Substitutions in a nanobody against an Mrr-like N-terminal domain

The target is a bacterial restriction system protein Mrr-like N-terminal domain-containing protein: MAVPNFQEFFWPLLELASDGQEHTLTEAAEVVARRFGLTEAERNEPLPSGKQTRFWNRLSWARTYLQKAQLLASAGRARFRITERGRKVLEEHPPALDVSYLLE

The starting nanobody, numbered sequentially along its chain, is: QVQLQESGGGLVQAGGSLRLSCAASGSVFRNNLVGWYRQAPGKQREFVAISDPDDTYSAGSVKGRFTISRDNAKNTVYLQMNSLEPEDTAVYYCNVLIGLIDYWGQGTQVTVSA

Folding the sequences together gives this model.
């Protein structure tokens, strides 16, 4: 299965953070890769530049969008934690959690 | 320093087409998330289309009508707008996300007449 587009990572990241604890993107990468059943080849597939993997970049962009929408907050260097707004979104279970939803 | 400049806006009849361009001052698009946003008078800025290096994503209101593309060799991103409607009237902004920082252009006006 190909690496999902970055919007598919919004919900899994929010769910990971639902325990209210601090998390790192490295920790999230392990959890999310397992959740989507990514093979080692898929997980390590580089972008055209060769500097970073497709998976890492897409996961990073998803975390950034959630932070910009204030569903996640920075908890210090390279850590994030769910916000009250993020908890409310989890409770609402919107039919789609995508870029359009996050911008509203 | 990242500078973005949009062009290609203007006045067009409903049903018409326009192609917007966004030129960057450096090689900033190849590995980054790039996008087009728009803002009509009195409204909030809204998402139109974004592109990662491999894929594109469009807002539902423009799906099938607007297409984002990129030419990394020319440091340019495009928005092809087809089947334009008066509701598409807005200032259109180009954006690139580098790290955690959004960089925006100055905007280009698109006006669609009935």
């Amino acid at each position: 299965m190909a690496v999902p587009n970055f919007q598919e990572f919004f919900w899994p990241l929010l769910e990971l953070a639902s325990d209210g604890q601090e998390h790192t993107l490295t920790e999230a990468a392990e959890v999310v890769a397992r959740r989507f059943g990514l093979t080692e080849a898929e997980r390590n597939e580089p972008l055209p530049s060769g500097k970073q993997t497709r998976f890492w970049n897409r996961l990073s962009w998803a975390r950034t969008y959630l932070q910009k929408a204030q569903l996640l907050a920075s908890a210090g260097r390279a850590r994030f934690r769910i916000t009250e707004r993020g908890r409310k979104v989890l409770e609402e279970h919107p039919p789609a959690l995508d870029v359009s939803y996050l911008l509203e | 320093q990242v500078q973005l400049q949009e062009s290609g806006g203007g006045l067009v009849q409903a049903g018409g087409s326009l192609r917007l361009s966004c030129a960057a001052s450096g090689s900033v698009f190849r590995n980054n998330l790039v996008g087009w946003y728009r803002q009509a008078p009195g409204k909030q800025r809204e998402f139109v289309a974004i592109s990662d290096p491999d894929d594109t994503y469009s807002a539902g209101s423009v799906k099938g009508r607007f297409t984002i593309s990129r030419d990394n060799a020319k440091n340019t991103v495009y928005l092809q707008m087809n089947s334009l409607e008066p509701e598409d009237t807005a200032v259109y902004y180009c954006n690139v996300l580098i790290g955690l920082i959004d960089y925006w252009g100055q905007g280009t006006q698109v006006t669609v007449s009935a």

All structures and binding effects here are computed predictions, and none has been measured.

Trial 1. The substitutions are D54→L/Y57→V/L97→D. In the binder's CDR2, D54 forms salt bridges with target R54 and R58, and Y57 lies against target N5 and F6. In CDR3, L97 touches target T64. Once these are made, the predicted interaction is undermined, and the starting design remains the running best. No reliable pose emerges, but removing a carboxylate from beside two arginines is a plausible cost.

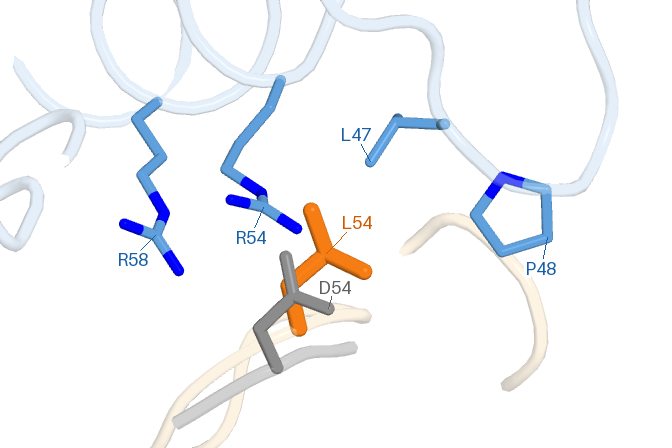
Binder D54→L near target L47, P48, R54 and R58, with the old side chain gray, the new one orange and target residues blue. Only one of the repeated predictions is pictured each time, with dashes for its possible hydrogen bonds; the discussion ignores those that don't recur across predictions.

Trial 2. Next is L33→W/I50→T/D102→Y. Binder L33, in CDR1, sits against target F6, W61 and Y65, while I50, in CDR2, meets target F6 and V99. D102, in CDR3, pairs with target K68. The predicted verdict is reduced binding. The complex cannot be modelled with confidence. Crowding at the aromatic patch, a more polar residue 50 and the lost charge pair could each contribute.

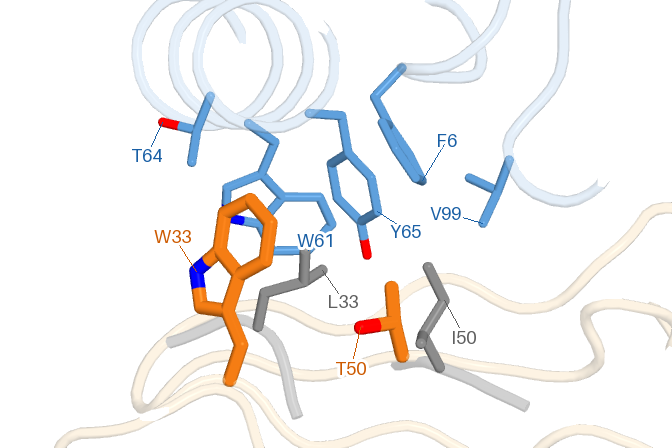
Binder L33→W/I50→T with target F6, W61, T64, Y65 and V99.

Trial 3. In Y57→G/I98→K/L100→G, binder Y57 starts against target N5 and F6. In CDR3, L100 touches target T64 and I98 has no steady partner. The variant is expected to fall far short of the running best. It has no dependable pose to inspect, though two glycines remove contact surface and may loosen both loops.

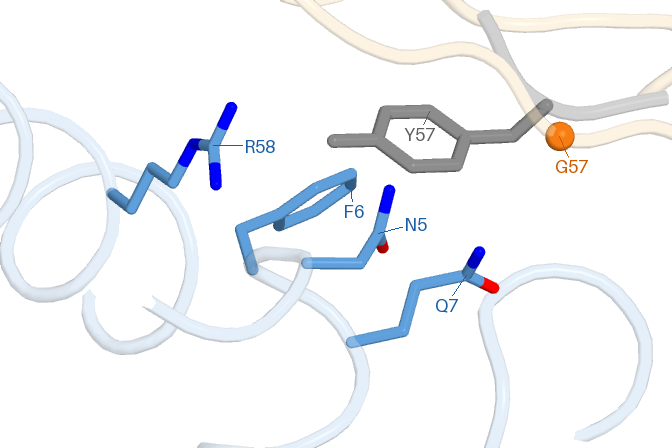
Binder Y57→G with target N5, F6, Q7 and R58.

Trial 4. V28→I/Y57→A/G99→S replaces the same tyrosine beside target N5 and F6. Binder V28, in CDR1, makes no lasting contact, and G99, in CDR3, only grazes target T64. Predicted affinity is much higher, so this becomes the running best. The pose shifts and A57 settles against target W61, while I28 and S99 have no steady partners. Binder L33 leaves target F6, binder D52 loses its salt bridge to target R58, and binder D54 loses its bridge to target R54. Removing the ring may permit a better seating, but smallness is no guarantee, since the valine and glycine variants lost ground. The other two substitutions could also contribute through loop shape.

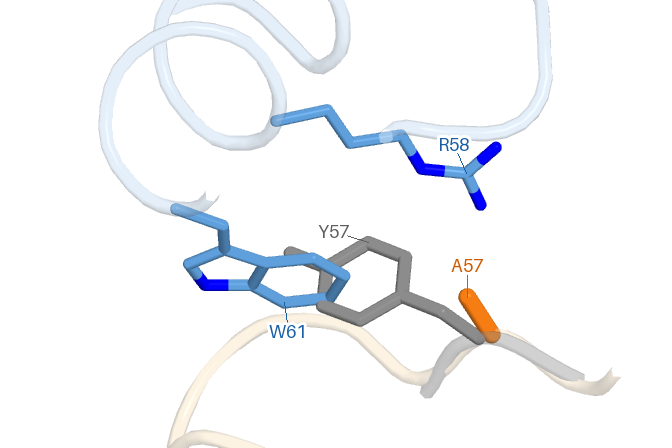
Binder Y57→A with target R58 and W61, the old binder superposed on the new pose.

Trial 5. D52→M/T56→Y changes two CDR2 residues. Binder D52 now rests on target W61 and hydrogen-bonds to it and to target N57, while the backbone of T56 bonds to target R58. The modelled complex binds far less tightly than the running best. M52 still touches W61 but makes neither hydrogen bond, and Y56 finds no steady partner. The likely lesson is that nonpolar contact does not replace this polar network.

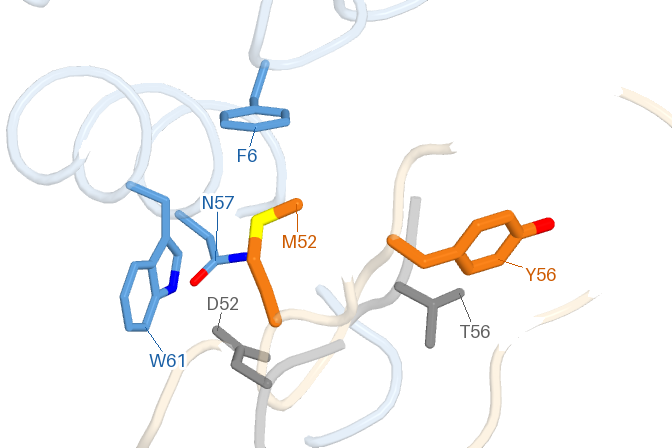
Binder D52→M/T56→Y with target F6, N57 and W61.

Trial 6. S58→T/A59→T sits at the end of CDR2, where the backbone of binder S58 hydrogen-bonds to target N5 and A59 brushes the same residue. With both made, the predicted interaction is about the same, and they are not carried forward. T58 keeps the bond, T59 has no steady contact, and binder A57 picks up target F6. A backbone bond need not depend on the side chain, which probably explains the tolerance.

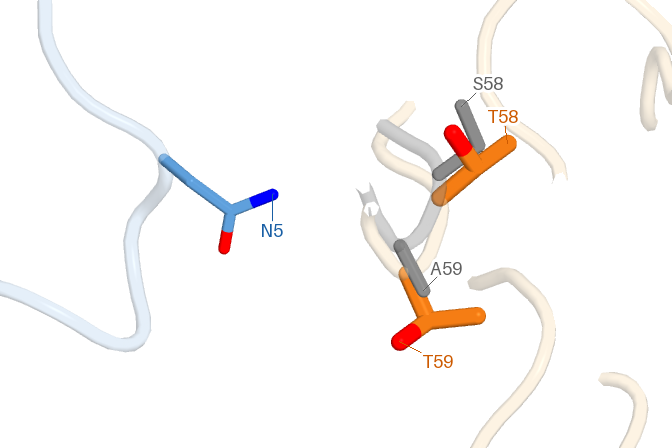
Binder S58→T/A59→T beside target N5.

Trial 7. D52→T/D55→Y/A59→K involves binder D52, bonded to target N57 and W61, and A59, at the edge of target N5. It also replaces D55, a CDR2 residue that lies against target L47, R54 and W61 and forms salt bridges with R54 and R58. The computed verdict is sharply reduced binding. The pose moves, leaving T52 against target F6 and W61, Y55 bonded to target Q7 and K59 without a steady partner. Binder L97 trades target K68 for T64. Binder D54 gains a bridge to target R58 and I50 reaches target V99, but these apparently cannot replace what the two aspartates provided.

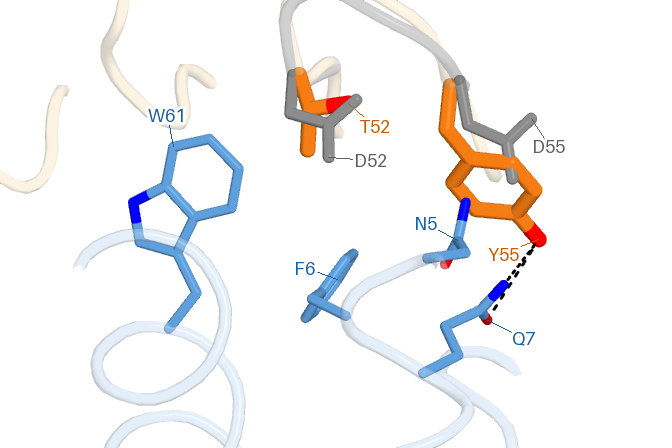
Binder D55→Y/D52→T with target N5, F6, Q7 and W61, the old binder superposed on the new pose.

Trial 8. In A59→P/D102→H, binder A59 only skims target N5, whereas D102 both lies against target K68 and pairs with its charge. The variant is expected to fall well below the running best. No trustworthy pose results. A mostly neutral histidine would be a poor partner for lysine, and proline may also strain the backbone.

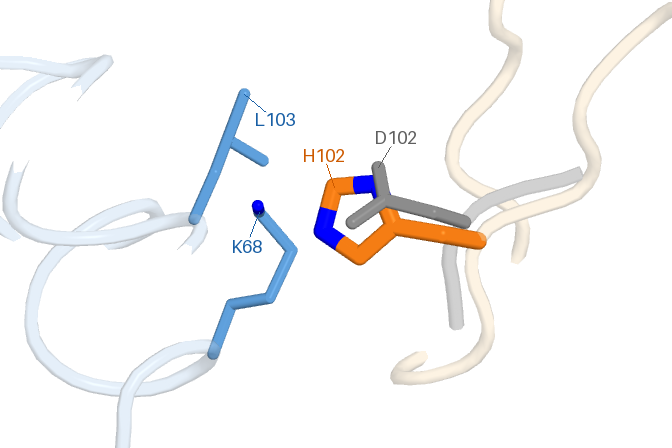
Binder D102→H with target K68 and L103, the variant superposed on the earlier pose.

Trial 9. The set is L33→F/D54→T/S58→T. Binder L33 lies against target W61 and Y65, D54 touches target L47 and hydrogen-bonds to S49, and S58 has its backbone bond to target N5. Predicted affinity is much lower than for the running best. F33 keeps both aromatic neighbours, but T54 only skims the target's L47 to S49 loop and N57, and T58 loses the backbone bond. Since S58→T was tolerated in trial 6, the lost S49 bond or the extra bulk at binder position 33 is the likelier cause.

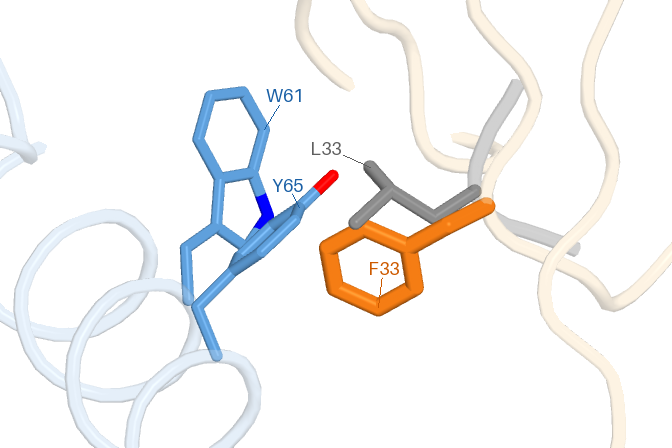
Binder L33→F with target W61 and Y65.

Trial 10. L33→T/L97→W replaces two binder leucines, L33 against target W61 and Y65 and L97 against target K68. The complex is predicted to bind far less tightly than the running best. With no convincing pose, any explanation is tentative: threonine may cover the aromatic patch poorly, and tryptophan may be too large beside K68.

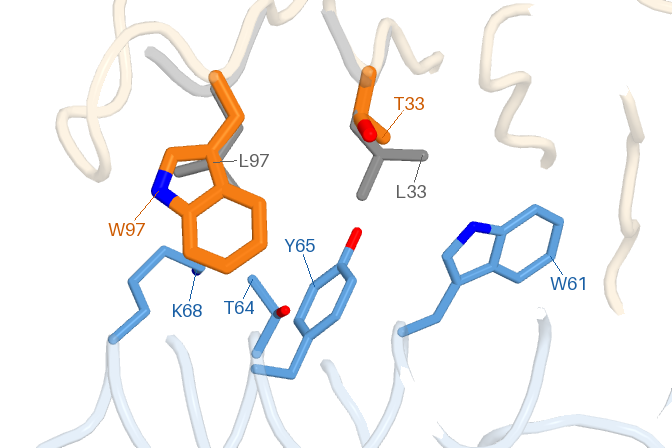
Binder L97→W/L33→T with target W61, T64, Y65 and K68, the variant superposed on the earlier pose.

Trial 11. D55→V/L97→D/D102→P changes binder D55, the partner of target R54 and R58, along with L97 and D102, which both contact target K68. Once these are made, the modelled interaction is severely undermined. D97 takes over the salt bridge to K68 as P102 loses contact, and binder L100 gains target T64. V55 rests on target F6, away from the arginines. Moving the CDR3 charge evidently does not rescue a design that also lacks the acid at binder position 55.

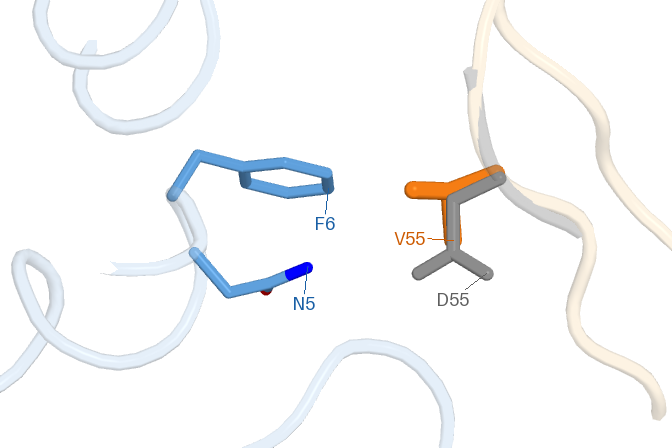
Binder D55→V with target N5 and F6, the old binder superposed on the new pose.

Trial 12. L97→E/L100→H concerns two CDR3 leucines, binder L97 against target K68 and L100 against target Q67 and K68. The predicted verdict is greatly reduced binding. The model settles on no clear pose. A glutamate near lysine looks attractive, but binder D102 already supplies that charge, and the leucines may be useful for covering the nonpolar stems of these target side chains.

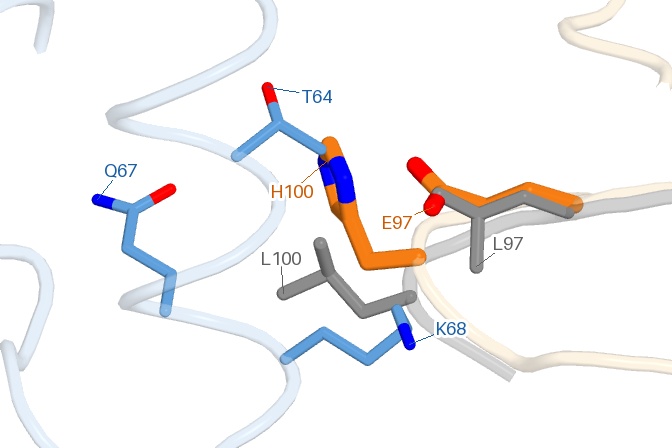
Binder L100→H/L97→E with target T64, Q67 and K68, the variant superposed on the earlier pose.

Trial 13. I50→M/D55→H/T56→Y lies wholly in CDR2. Binder I50 sits against target F6 and W61, D55 bridges target R54 and R58, and the T56 backbone bonds to R58. The variant is expected to trail the running best by a wide margin. Its placement is too uncertain to give contacts. Losing the charge of D55 would fit trials 7 and 11, although T56→Y also appeared in the weaker design of trial 5.

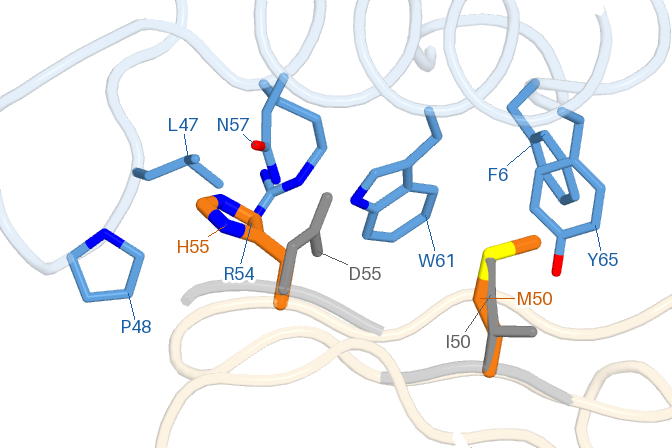
Binder D55→H/I50→M with target F6, L47, R54, W61 and Y65, the variant superposed on the earlier pose.

Trial 14. L33→S/D102→W replaces the binder leucine on target W61 and Y65 and the aspartate paired with target K68. Computed affinity is far lower than for the running best. S33 scarcely reaches W61. W102 spreads over target Y65, K68 and L103, and the backbone of binder L100 gains a bond to K68. That added surface seems not to repay the loss of both a salt bridge and the leucine's contacts.

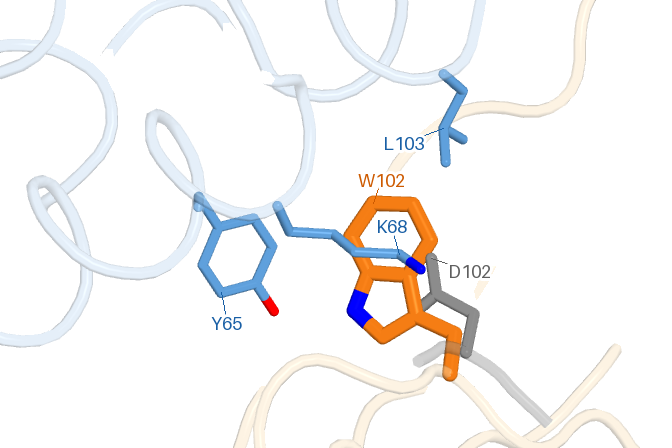
Binder D102→W with target Y65, K68 and L103.

Trial 15. In L33→Y/L100→P/D102→Y, binder L33 again starts on target W61 and Y65, L100 on target Q67 and K68, and D102 paired with K68. The modelled complex binds much less tightly than the running best. Y33 touches target W61 and T64 but not Y65, P100 only brushes K68, and Y102 lies on K68 and L103 with no salt bridge. A weakened hold around K68 is a likely contributor, though the three effects cannot be separated.

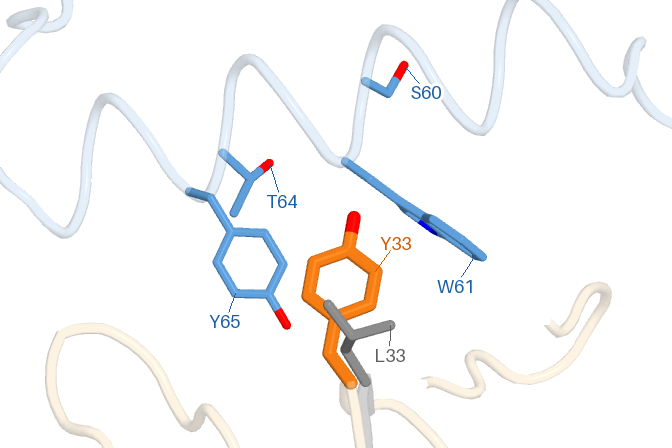
Binder L33→Y with target S60, W61, T64 and Y65.

Trial 16. T56→S/A57→M changes neighbours in CDR2, where the binder T56 backbone bonds to target R58 and A57 touches target W61. With these made, the predicted interaction is strengthened, and the variant becomes the running best. S56 only grazes R58 and W61, but M57 reaches target N5, F6, R58 and W61. A flexible, unbranched side chain plausibly fills this space without disturbing the pose, although the serine's share is not isolated.

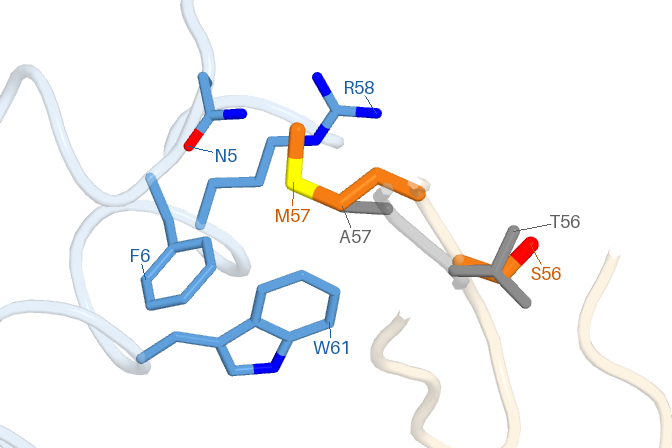
Binder A57→M/T56→S with target N5, F6, R58 and W61.

Trial 17. D52→T/M57→Y/L97→I replaces binder D52, bonded to target N57 and W61, the new methionine among target N5, F6, R58 and W61, and L97 on target K68. The computed verdict is reduced binding. T52 touches W61 without the hydrogen bonds. Y57 keeps N5 and F6 and bonds to R58 but leaves W61, while I97 adds target Y65. Binder P53 gains W61 and D54 bonds to target N57. In the framework, however, binder Y37 loses target Y65 and V99, and R45 loses its backbone bond to target S100. These losses, with those at binder position 52, probably outweigh the gains.

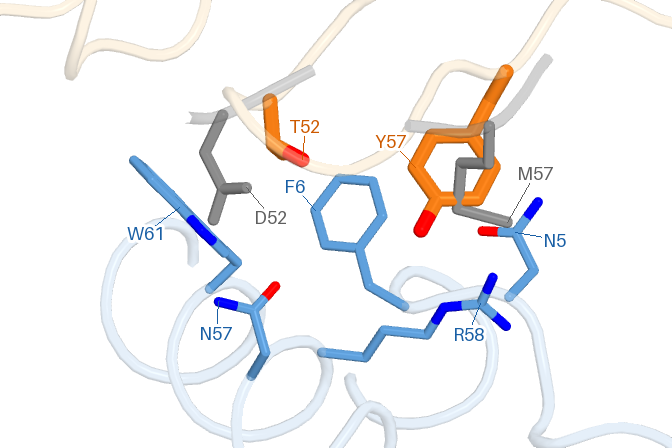
Binder M57→Y/D52→T with target N5, F6, N57, R58 and W61.

Trial 18. D52→G/D55→E/D102→T changes three binder aspartates: D52 at target N57 and W61, D55 at target R54 and R58, and D102 at target K68. The variant is expected to fall far short of the running best. E55 keeps both salt bridges and adds a bond to N57, whereas G52 and T102 hardly reach W61 and K68, respectively. The damage therefore more likely comes from binder positions 52 and 102, and glutamate alone remains untested.

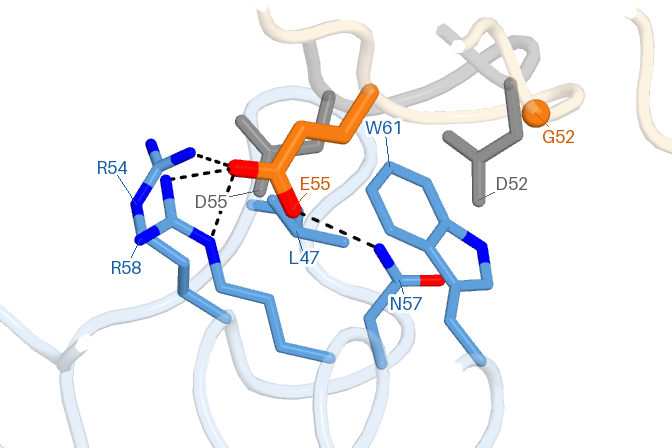
Binder D55→E/D52→G with target L47, R54, N57, R58 and W61.

The overall best is the design from trial 16, predicted to bind far better than the start, with a confidently modelled interface. Relative to the start it carries V28→I/T56→S/Y57→M/G99→S.

Its sequence is: QVQLQESGGGLVQAGGSLRLSCAASGSIFRNNLVGWYRQAPGKQREFVAISDPDDSMSAGSVKGRFTISRDNAKNTVYLQMNSLEPEDTAVYYCNVLISLIDYWGQGTQVTVSA

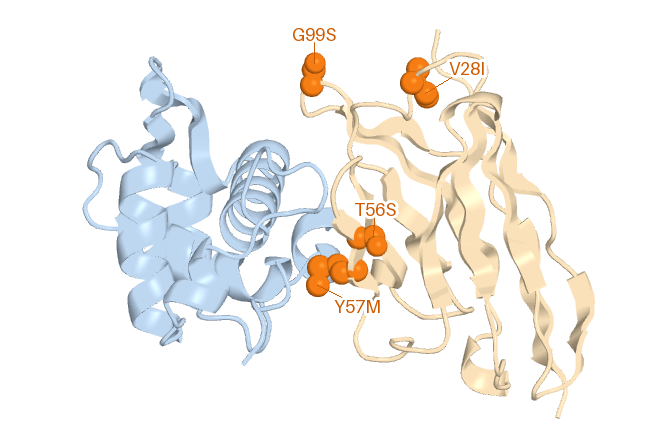
The whole final complex, with the target pale blue, the binder pale orange and side chains that differ from the start as orange spheres.

The predictions favor a binder that covers the target's aromatic patch of F6, W61 and Y65 with medium-sized aliphatic side chains: leucine at binder position 33, isoleucine at 50 and methionine at 57. Around these they favor three binder aspartates, with D52 hydrogen-bonding to target N57 and W61, D55 pairing with target R54 and R58, and D102 pairing with target K68. Binder L97 and L100 add contact at target K68 and Q67, and D54 rests on target L47. The framework also takes part, with binder Y37 bonded to target Y65 and Y37, R45, F47 and W104 together covering target V99, S100 and L103.

The changes to avoid, by these predictions, are removing any of the three acids, making binder position 33 aromatic or small and polar, and putting charged or bulky residues in place of the CDR3 leucines. Threonine at binder positions 58 and 59 appears tolerated. Every trial combines substitutions, so these preferences are inferred from recurring patterns and are not established for any single residue.